Researcher: The starting design is a 71-residue minibinder against the HicB-like antitoxin domain-containing protein of Candidatus Daviesbacteria.

Target: MGAAGKEVYATLLTIILNLSQKSHAVAKNLWYTNSMIKKKLLKYTVIYTEEPEEGFTVTVPSLPGCVTYGKNLKEAEKMAKEAIELYLESLKAHEETIPEGNKSFIGSVDLEFPYANA

Starting binder: SEELDRLADEIGVEIMREARRRGIDIRALMVVAYPDSLRVVYKNSRGEKFEITFYWDPDDPGNIEAVMRKL

Co-folded model of the target and the binder:
Amino acid sequence: MGAAGKEVYATLLTIILNLSQKSHAVAKNLWYTNSMIKKKLLKYTVIYTEEPEEGFTVTVPSLPGCVTYGKNLKEAEKMAKEAIELYLESLKAHEETIPEGNKSFIGSVDLEFPYANA
Amino acid sequence: SEELDRLADEIGVEIMREARRRGIDIRALMVVAYPDSLRVVYKNSRGEKFEITFYWDPDDPGNIEAVMRKL
């Protein structure tokens, strides 16, 4: 990670902290959204990576930069759905193409190896 | 590009880890990296969504400007 990346996330965290200390006035000018919205079933491969201290970091290979966390696998699975929804909502709001998530596969190979202490 | 995509993943993971360490309320994160900017969208535990865009000059990256808006 370059020096610019470290400065960026430190600035991001500072901005977030300041906002969490202030109440935000939210004027919701929400029109009723008609239930006629067409839905499509989407599948995305999700990677759960165990953290050294606790829980799992969630990443999504077909959605670069989609990240979340859960304190256990069950929570991480729930958070994965929320993170993917956030990502797709942002792509749609910016009129960007939603990537298909079905081009990658995760498999496993069982094998016997003569020495396990490698 | 694949390099920018990998950078976005790495930055996103680091942001989530640091937010956890500091107790900062980030539930889900989206990072998009460009040569001269970084766009971050996040959601907190109350469901509020924010977008922060960081800008810099690729030829002089010492100064980073940030613009934040609520979605």
């Amino acid at each position: 990670m370059g020096a610019a990346g470290k400065e960026v996330y430190a600035t991001l965290l500072t901005i977030i902290l300041n906002l969490s200390q202030k109440s935000h006035a939210v004027a919701k000018n929400l029109w009723y959204t008609n239930s006629m919205i067409k839905k499509k079933l989407l599948k995305y491969t999700v990677i759960y990576t165990e953290e050294p201290e606790e829980g799992f970091t969630v990443t999504v290979p077909s959605l670069p930069g989609c990240v979340t966390y859960g304190k256990n696998l069950k929570e991480a699975e729930k958070m994965a759905k929320e993170a993917i929804e956030l990502y797709l909502e942002s792509l749609k709001a910016h009129e960007e193409t939603i990537p298909e998530g079905n081009k990658s596969f995760i498999g496993s190979v069982d094998l016997e190896f003569p020495y396990a202490n490698a | 590009s694949e390099e920018l995509d990998r950078l976005a993943d790495e930055i996103g993971v680091e942001i989530m880890r640091e937010a956890r360490r500091r107790g900062i309320d980030i539930r889900a994160l989206m990072v998009v990296a460009y040569p001269d900017s970084l766009r971050v969208v996040y959601k907190n535990s109350r469901g509020e969504k924010f977008e922060i865009t960081f800008y810099w000059d690729p030829d002089d990256p010492g100064n980073i400007e940030a613009v934040m808006r609520k979605l």

How does it sit?

Modeller: Every structure and effect here is a prediction, with no binding measurements behind it. The binder's first strand pairs with the target's backbone, L29 with target V67 and V31 with target G65. Its helix lies across target T57, V67 and Y69, while its sheet meets target L86, Y87 and S90. Binder I15, I52 and F54 gather around L12 in the target's N-terminal helix.

Researcher: What does V41->I + Y42->D + F54->I do to the binder?

Modeller: Predicted binding is much weaker, and no reliable pose emerges. Originally V41 touches target L86, Y42 target I16, and F54 target V8, T11 and L12. Losing two aromatic rings and putting a charge near a hydrophobic helix could be costly, but the mutations cannot be judged separately.

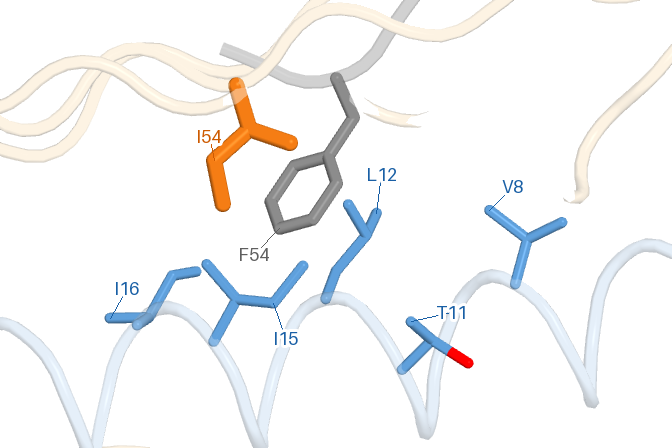
F54->I near target V8, L12 and I16, with the old side chain gray, the new one orange and target residues blue. Each close-up shows one of several predicted models, with close polar atoms joined by dashes; the text goes by what most predictions agree on, which may be fewer bonds.

Researcher: And R20->Y, in the helix?

Modeller: It is predicted to bind much more weakly. Tyrosine still lies against target Y69, but swaps arginine's hydrogen bond to it for one to target E54. The pose moves, and binder E18 and I24 lose contacts with the target's N-terminal helix. A flexible, positive side chain may suit this acidic neighbourhood better.

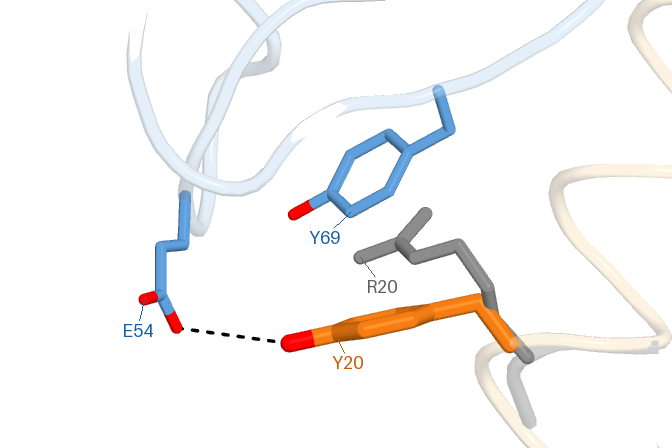
R20->Y with target E54 and Y69, the old binder overlaid on the new pose.

Researcher: How does V31->K + L38->I + I64->V fare?

Modeller: Predicted binding is far weaker. K31 keeps the backbone bond to target G65, I38 only grazes the target, and position 64 moves from target V8 to T11 and I15. The binder repositions, losing helix contacts with target Y9, L12 and Y69. No single cause stands out.

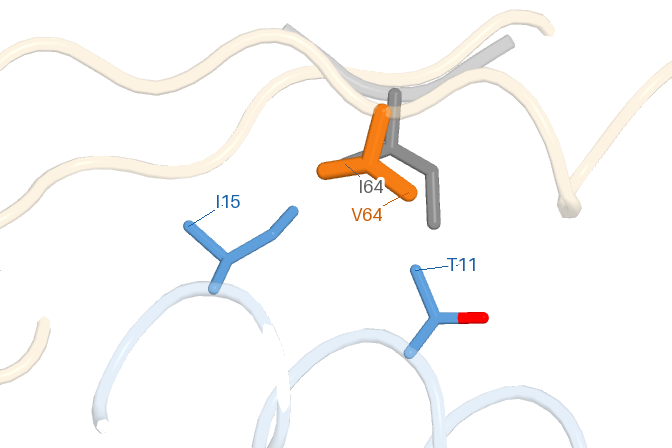
I64->V with target T11 and I15, the old binder overlaid on the new pose.

Researcher: What about L29->V alone?

Modeller: The design is predicted to bind more weakly. Valine keeps both the backbone pairing and the packing with target V67, so local contacts don't explain it. Farther off, the binder's helix rearranges its contacts, with M16 leaving target Y69.

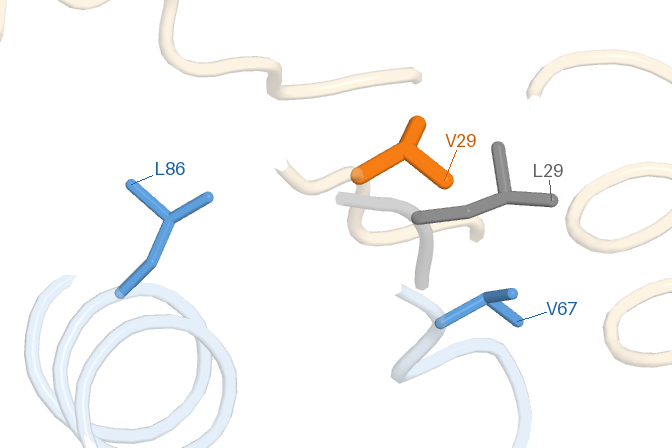
L29->V beside target V67 and L86.

Researcher: What comes of I15->V + M30->I + E51->R?

Modeller: Weaker predicted binding. V15 meets target L13 instead of L12, and I30 holds target Y87 but trades S90 for L86. Binder E51's hydrogen bond to target H94 dwindles to a faint touch with arginine. That lost bond may contribute, though it isn't tested alone.

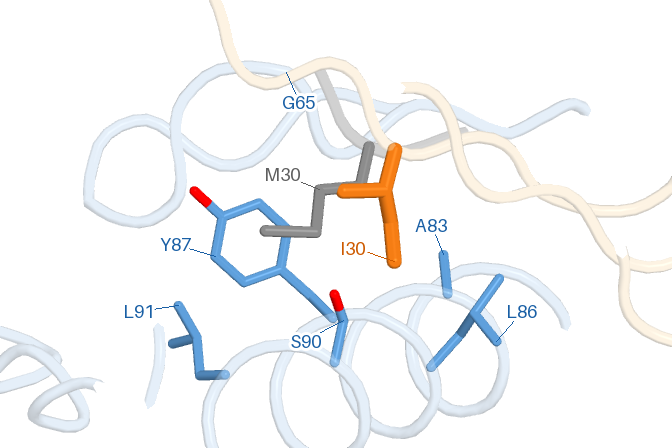
M30->I among target L86, Y87 and S90.

Researcher: And A19->L + E51->A + I52->W?

Modeller: This design is predicted to bind far more weakly. Position 19 has no lasting target contact either way. A51 gives up the bond to target H94, and W52 loses isoleucine's packing against target L12 and I15. The pose changes, perhaps because tryptophan is too bulky there.

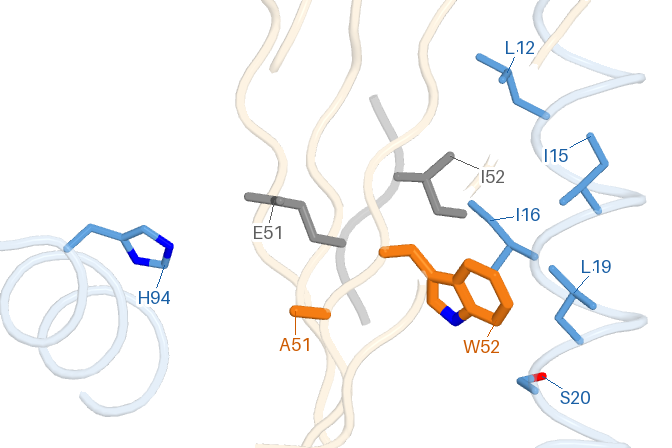
I52->W + E51->A with target L12, I15 and H94.

Researcher: What happens with D9->Q + A28->I + L29->V?

Modeller: Predicted binding is much weaker, with no trustworthy pose. Before, D9 bonds to the backbone of target G65, A28 touches target A83, and L29 pairs with target V67. All three lie along the strand junction, which may not accommodate them together.

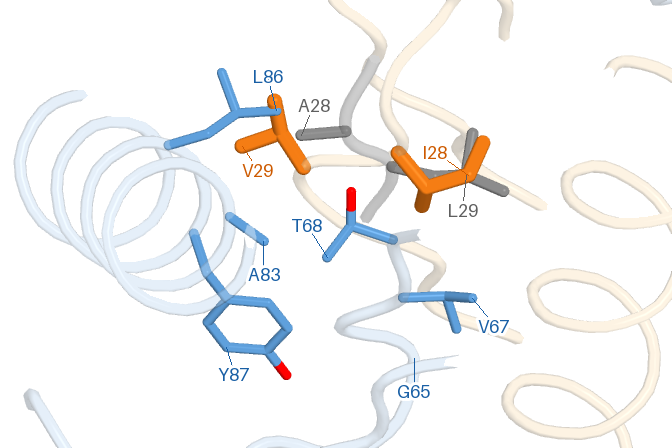
L29->V + A28->I overlaid on the earlier pose, near target V67 and A83.

Researcher: How about R22->K + L38->K?

Modeller: It is predicted to bind more weakly. Position 22 goes from resting on target L13 to brushing L17. K38 gains contact with target L12, where leucine hardly reached V8, but a charge beside that hydrophobic surface may be a poor trade.

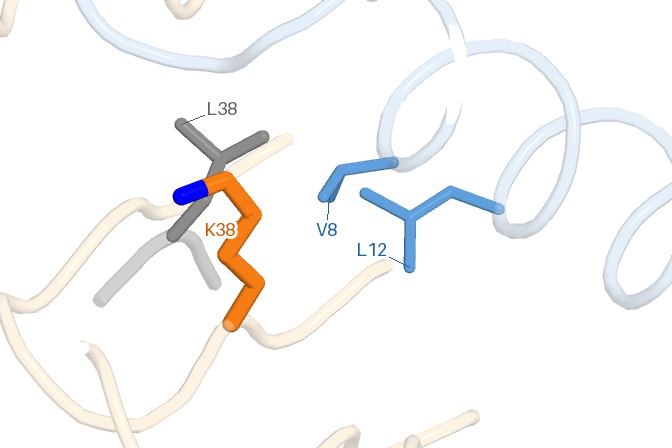
L38->K near target V8 and L12.

Researcher: What does R27->Q + W56->G give?

Modeller: Far weaker predicted binding. Q27 keeps its backbone bond to target T68 and its contact with M79, losing both the salt bridge to target E82 and the proximity to like-charged K78. Glycine removes the loop tryptophan's packing on target V8 and might also loosen the binder's fold.

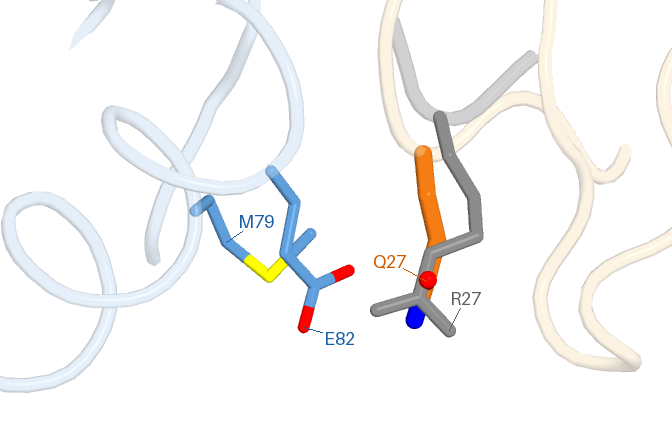
R27->Q beside target M79 and E82.

Researcher: And D9->T + V41->T + Y42->I?

Modeller: Predicted binding is about unchanged. T9 preserves the bond to target G65 and adds contact with T59. T41 still meets target L86, while position 42 moves from target I16 to L19. The mutations may be harmless or may cancel out. The starting design remains the running best.

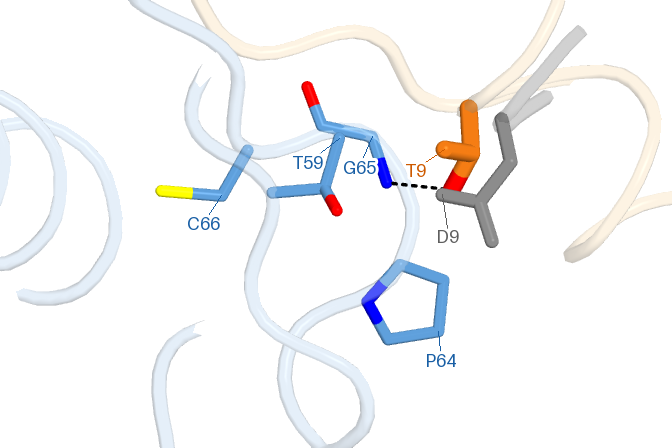
D9->T near target T59 and G65.

Researcher: How does A28->H + L29->V + V32->K do?

Modeller: The design is predicted to bind more tightly and becomes the running best. Where alanine touches only target A83, H28 also packs against T68, M79 and E82, hydrogen-bonding to T68 and E82. V29 stays paired with target V67, and K32 reaches target L91 and E96, which valine does not. The pose shifts, and binder R20 exchanges its hydrogen bond to target Y69 for a salt bridge with target E51. Since L29->V alone is unfavorable, the gain probably comes from positions 28 or 32.

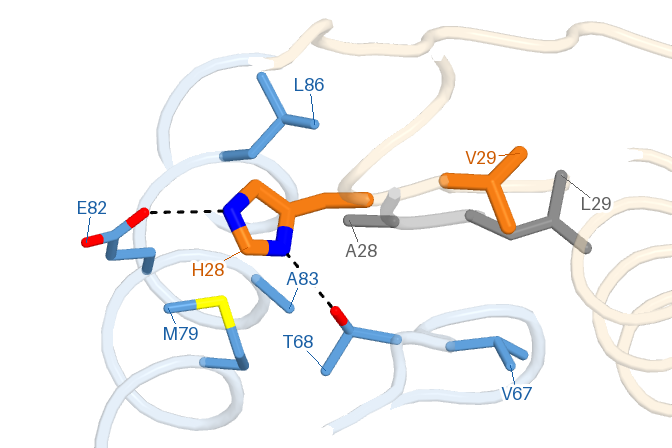
A28->H + L29->V with target V67, T68, M79, E82 and A83.

Researcher: From there, what about H28->A + K32->I?

Modeller: Predicted binding is weaker. Alanine falls back to touching just target A83, and I32 only skims target Y87, L91 and E96. This supports the value of the histidine and lysine as a pair without separating them.

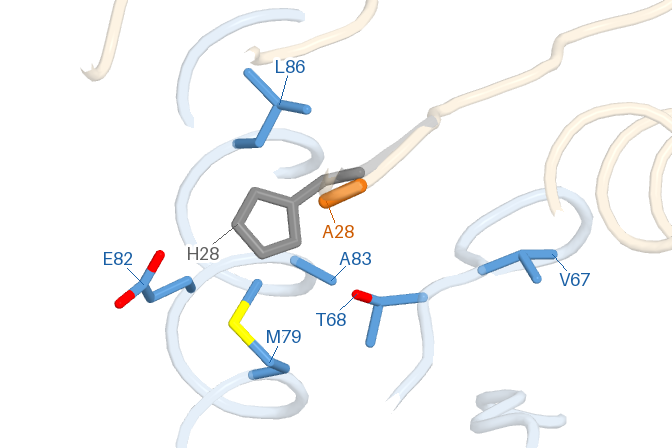
H28->A near target T68, E82 and A83.

Researcher: And R20->A + R27->I?

Modeller: It is predicted to bind more weakly. A20 loses the salt bridge to target E51 and the packing on Y69. I27 retains the backbone bond to target T68 but no longer touches M79. Both arginines seem useful for their reach.

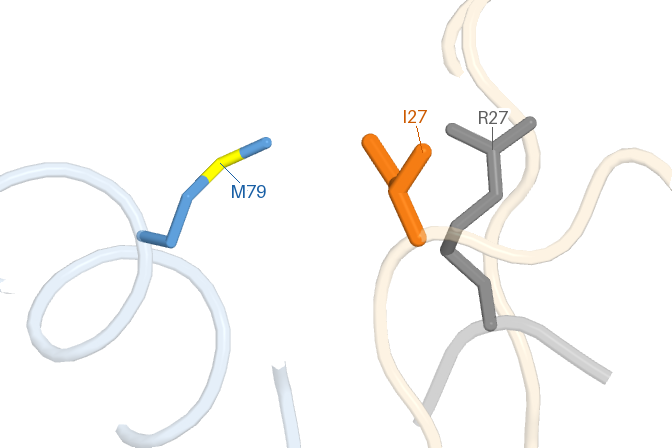
R27->I beside target M79.

Researcher: What follows from I11->V + R20->S?

Modeller: Predicted binding is weaker than for the running best. V11 touches target Y9 as isoleucine does, whereas serine reaches neither target E51 nor Y69. Losing the arginine is the likelier cause, in line with the other replacements at 20.

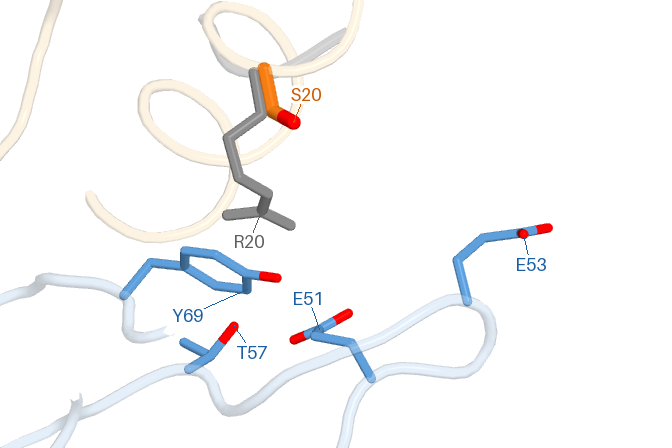
R20->S with target E51 and Y69.

Researcher: How about D5->E + V29->W?

Modeller: That design is predicted to bind much more weakly. E5 still touches target P64 and W29 still pairs with target V67, though binder R20 loses its salt bridge. Tryptophan may crowd the strand junction, but the contacts hardly account for so large a drop.

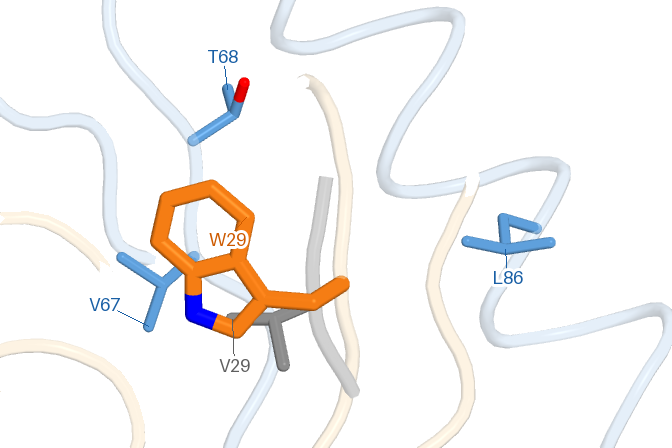
V29->W near target V67, T68 and L86.

Researcher: What does Y42->N do?

Modeller: Predicted binding is stronger, making this the running best. In the current pose, tyrosine merely rests against target S20, while asparagine hydrogen-bonds to it. A small, neutral amide appears to suit that hydroxyl, and this mutation earns the credit by itself.

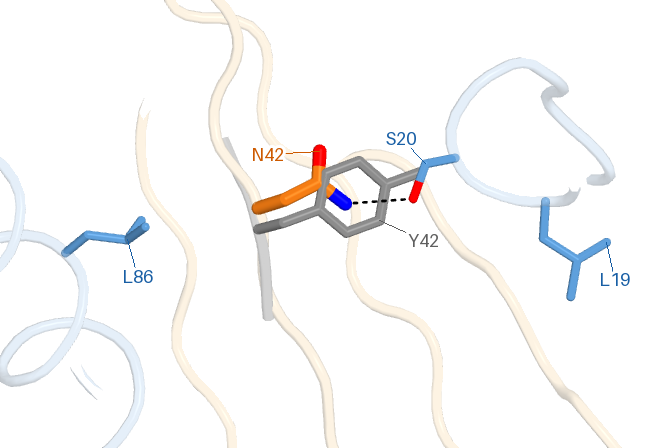
Y42->N with target L19, S20 and L86.

Researcher: And D5->K + G12->F?

Modeller: Predicted binding is far weaker, and the complex has no dependable pose. Beforehand, D5 touches target P64 and G12 lies just within reach of target V67. A phenyl ring may not fit where glycine sits, although the charge reversal could also matter.

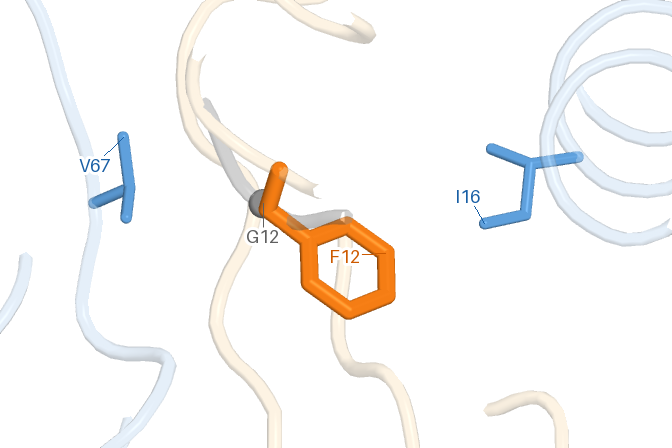
G12->F near target I16 and V67.

Researcher: What about D9->T + M68->R?

Modeller: The design is predicted to bind more tightly, and takes over as the running best. T9 keeps the bond to target G65 but drops aspartate's contact with P64. Methionine's packing on target L19 and S23 gives way to arginine lightly touching L19 and H24. These contacts don't explain the gain, and neither mutation is tested alone.

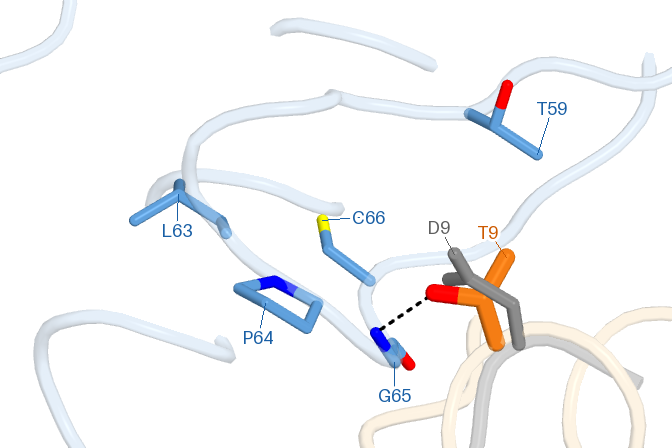
D9->T with target T59, P64 and G65.

Researcher: How does E18->T + K32->I fare?

Modeller: Predicted binding is weaker. T18 stays against target L17, while position 32 moves from target L91 to Y87. Binder R22 and I24 lose target L17, and V29 loses its packing on target V67. Both designs with I32 do worse, suggesting lysine fits better, though each carries another mutation.

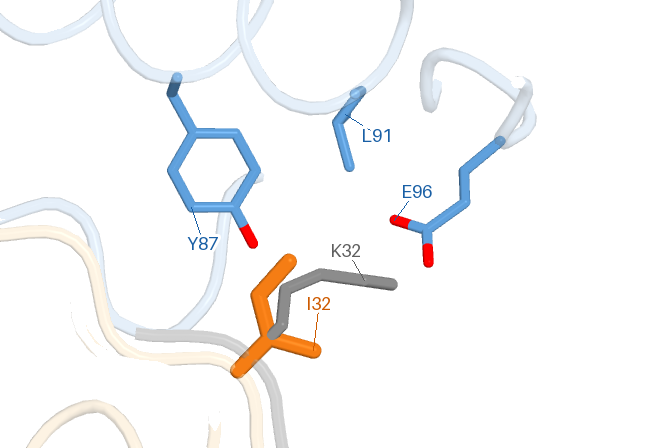
K32->I near target Y87, L91 and E96.

Researcher: Which design is best overall?

Modeller: The one carrying D9->T + A28->H + L29->V + V32->K + Y42->N + M68->R. It is predicted to bind much more tightly than the start, with a confidently modelled interface.

Final binder: SEELDRLATEIGVEIMREARRRGIDIRHVMVKAYPDSLRVVNKNSRGEKFEITFYWDPDDPGNIEAVRRKL

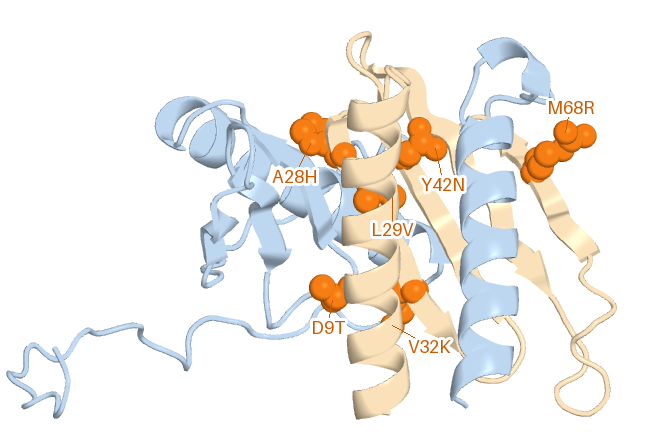
The final complex, target pale blue and binder pale orange, with side chains that differ from the start as orange spheres.

Researcher: So what does this target want from a binder?

Modeller: The predictions favor a strand whose positions 27, 29 and 31 bond through their backbone to target T68, V67 and G65, with a modest aliphatic side chain at 29. Histidine at 28 bridges target T68 and E82, and lysine at 32 reaches target L91, though their support comes jointly. Single mutations point to arginine at 20, by target E51 and Y69, and asparagine at 42, facing target S20. Hydrophobic I15, I52 and F54 cover the target's N-terminal helix, and binder E51 bonds to target H94.

The predictions discourage replacing binder R20. Less certainly, since these mutations come in combinations, they argue against bulky rings at 12, 29 or 52, aspartate at 42, lysine at 38, and removing the aromatics at 54 and 56.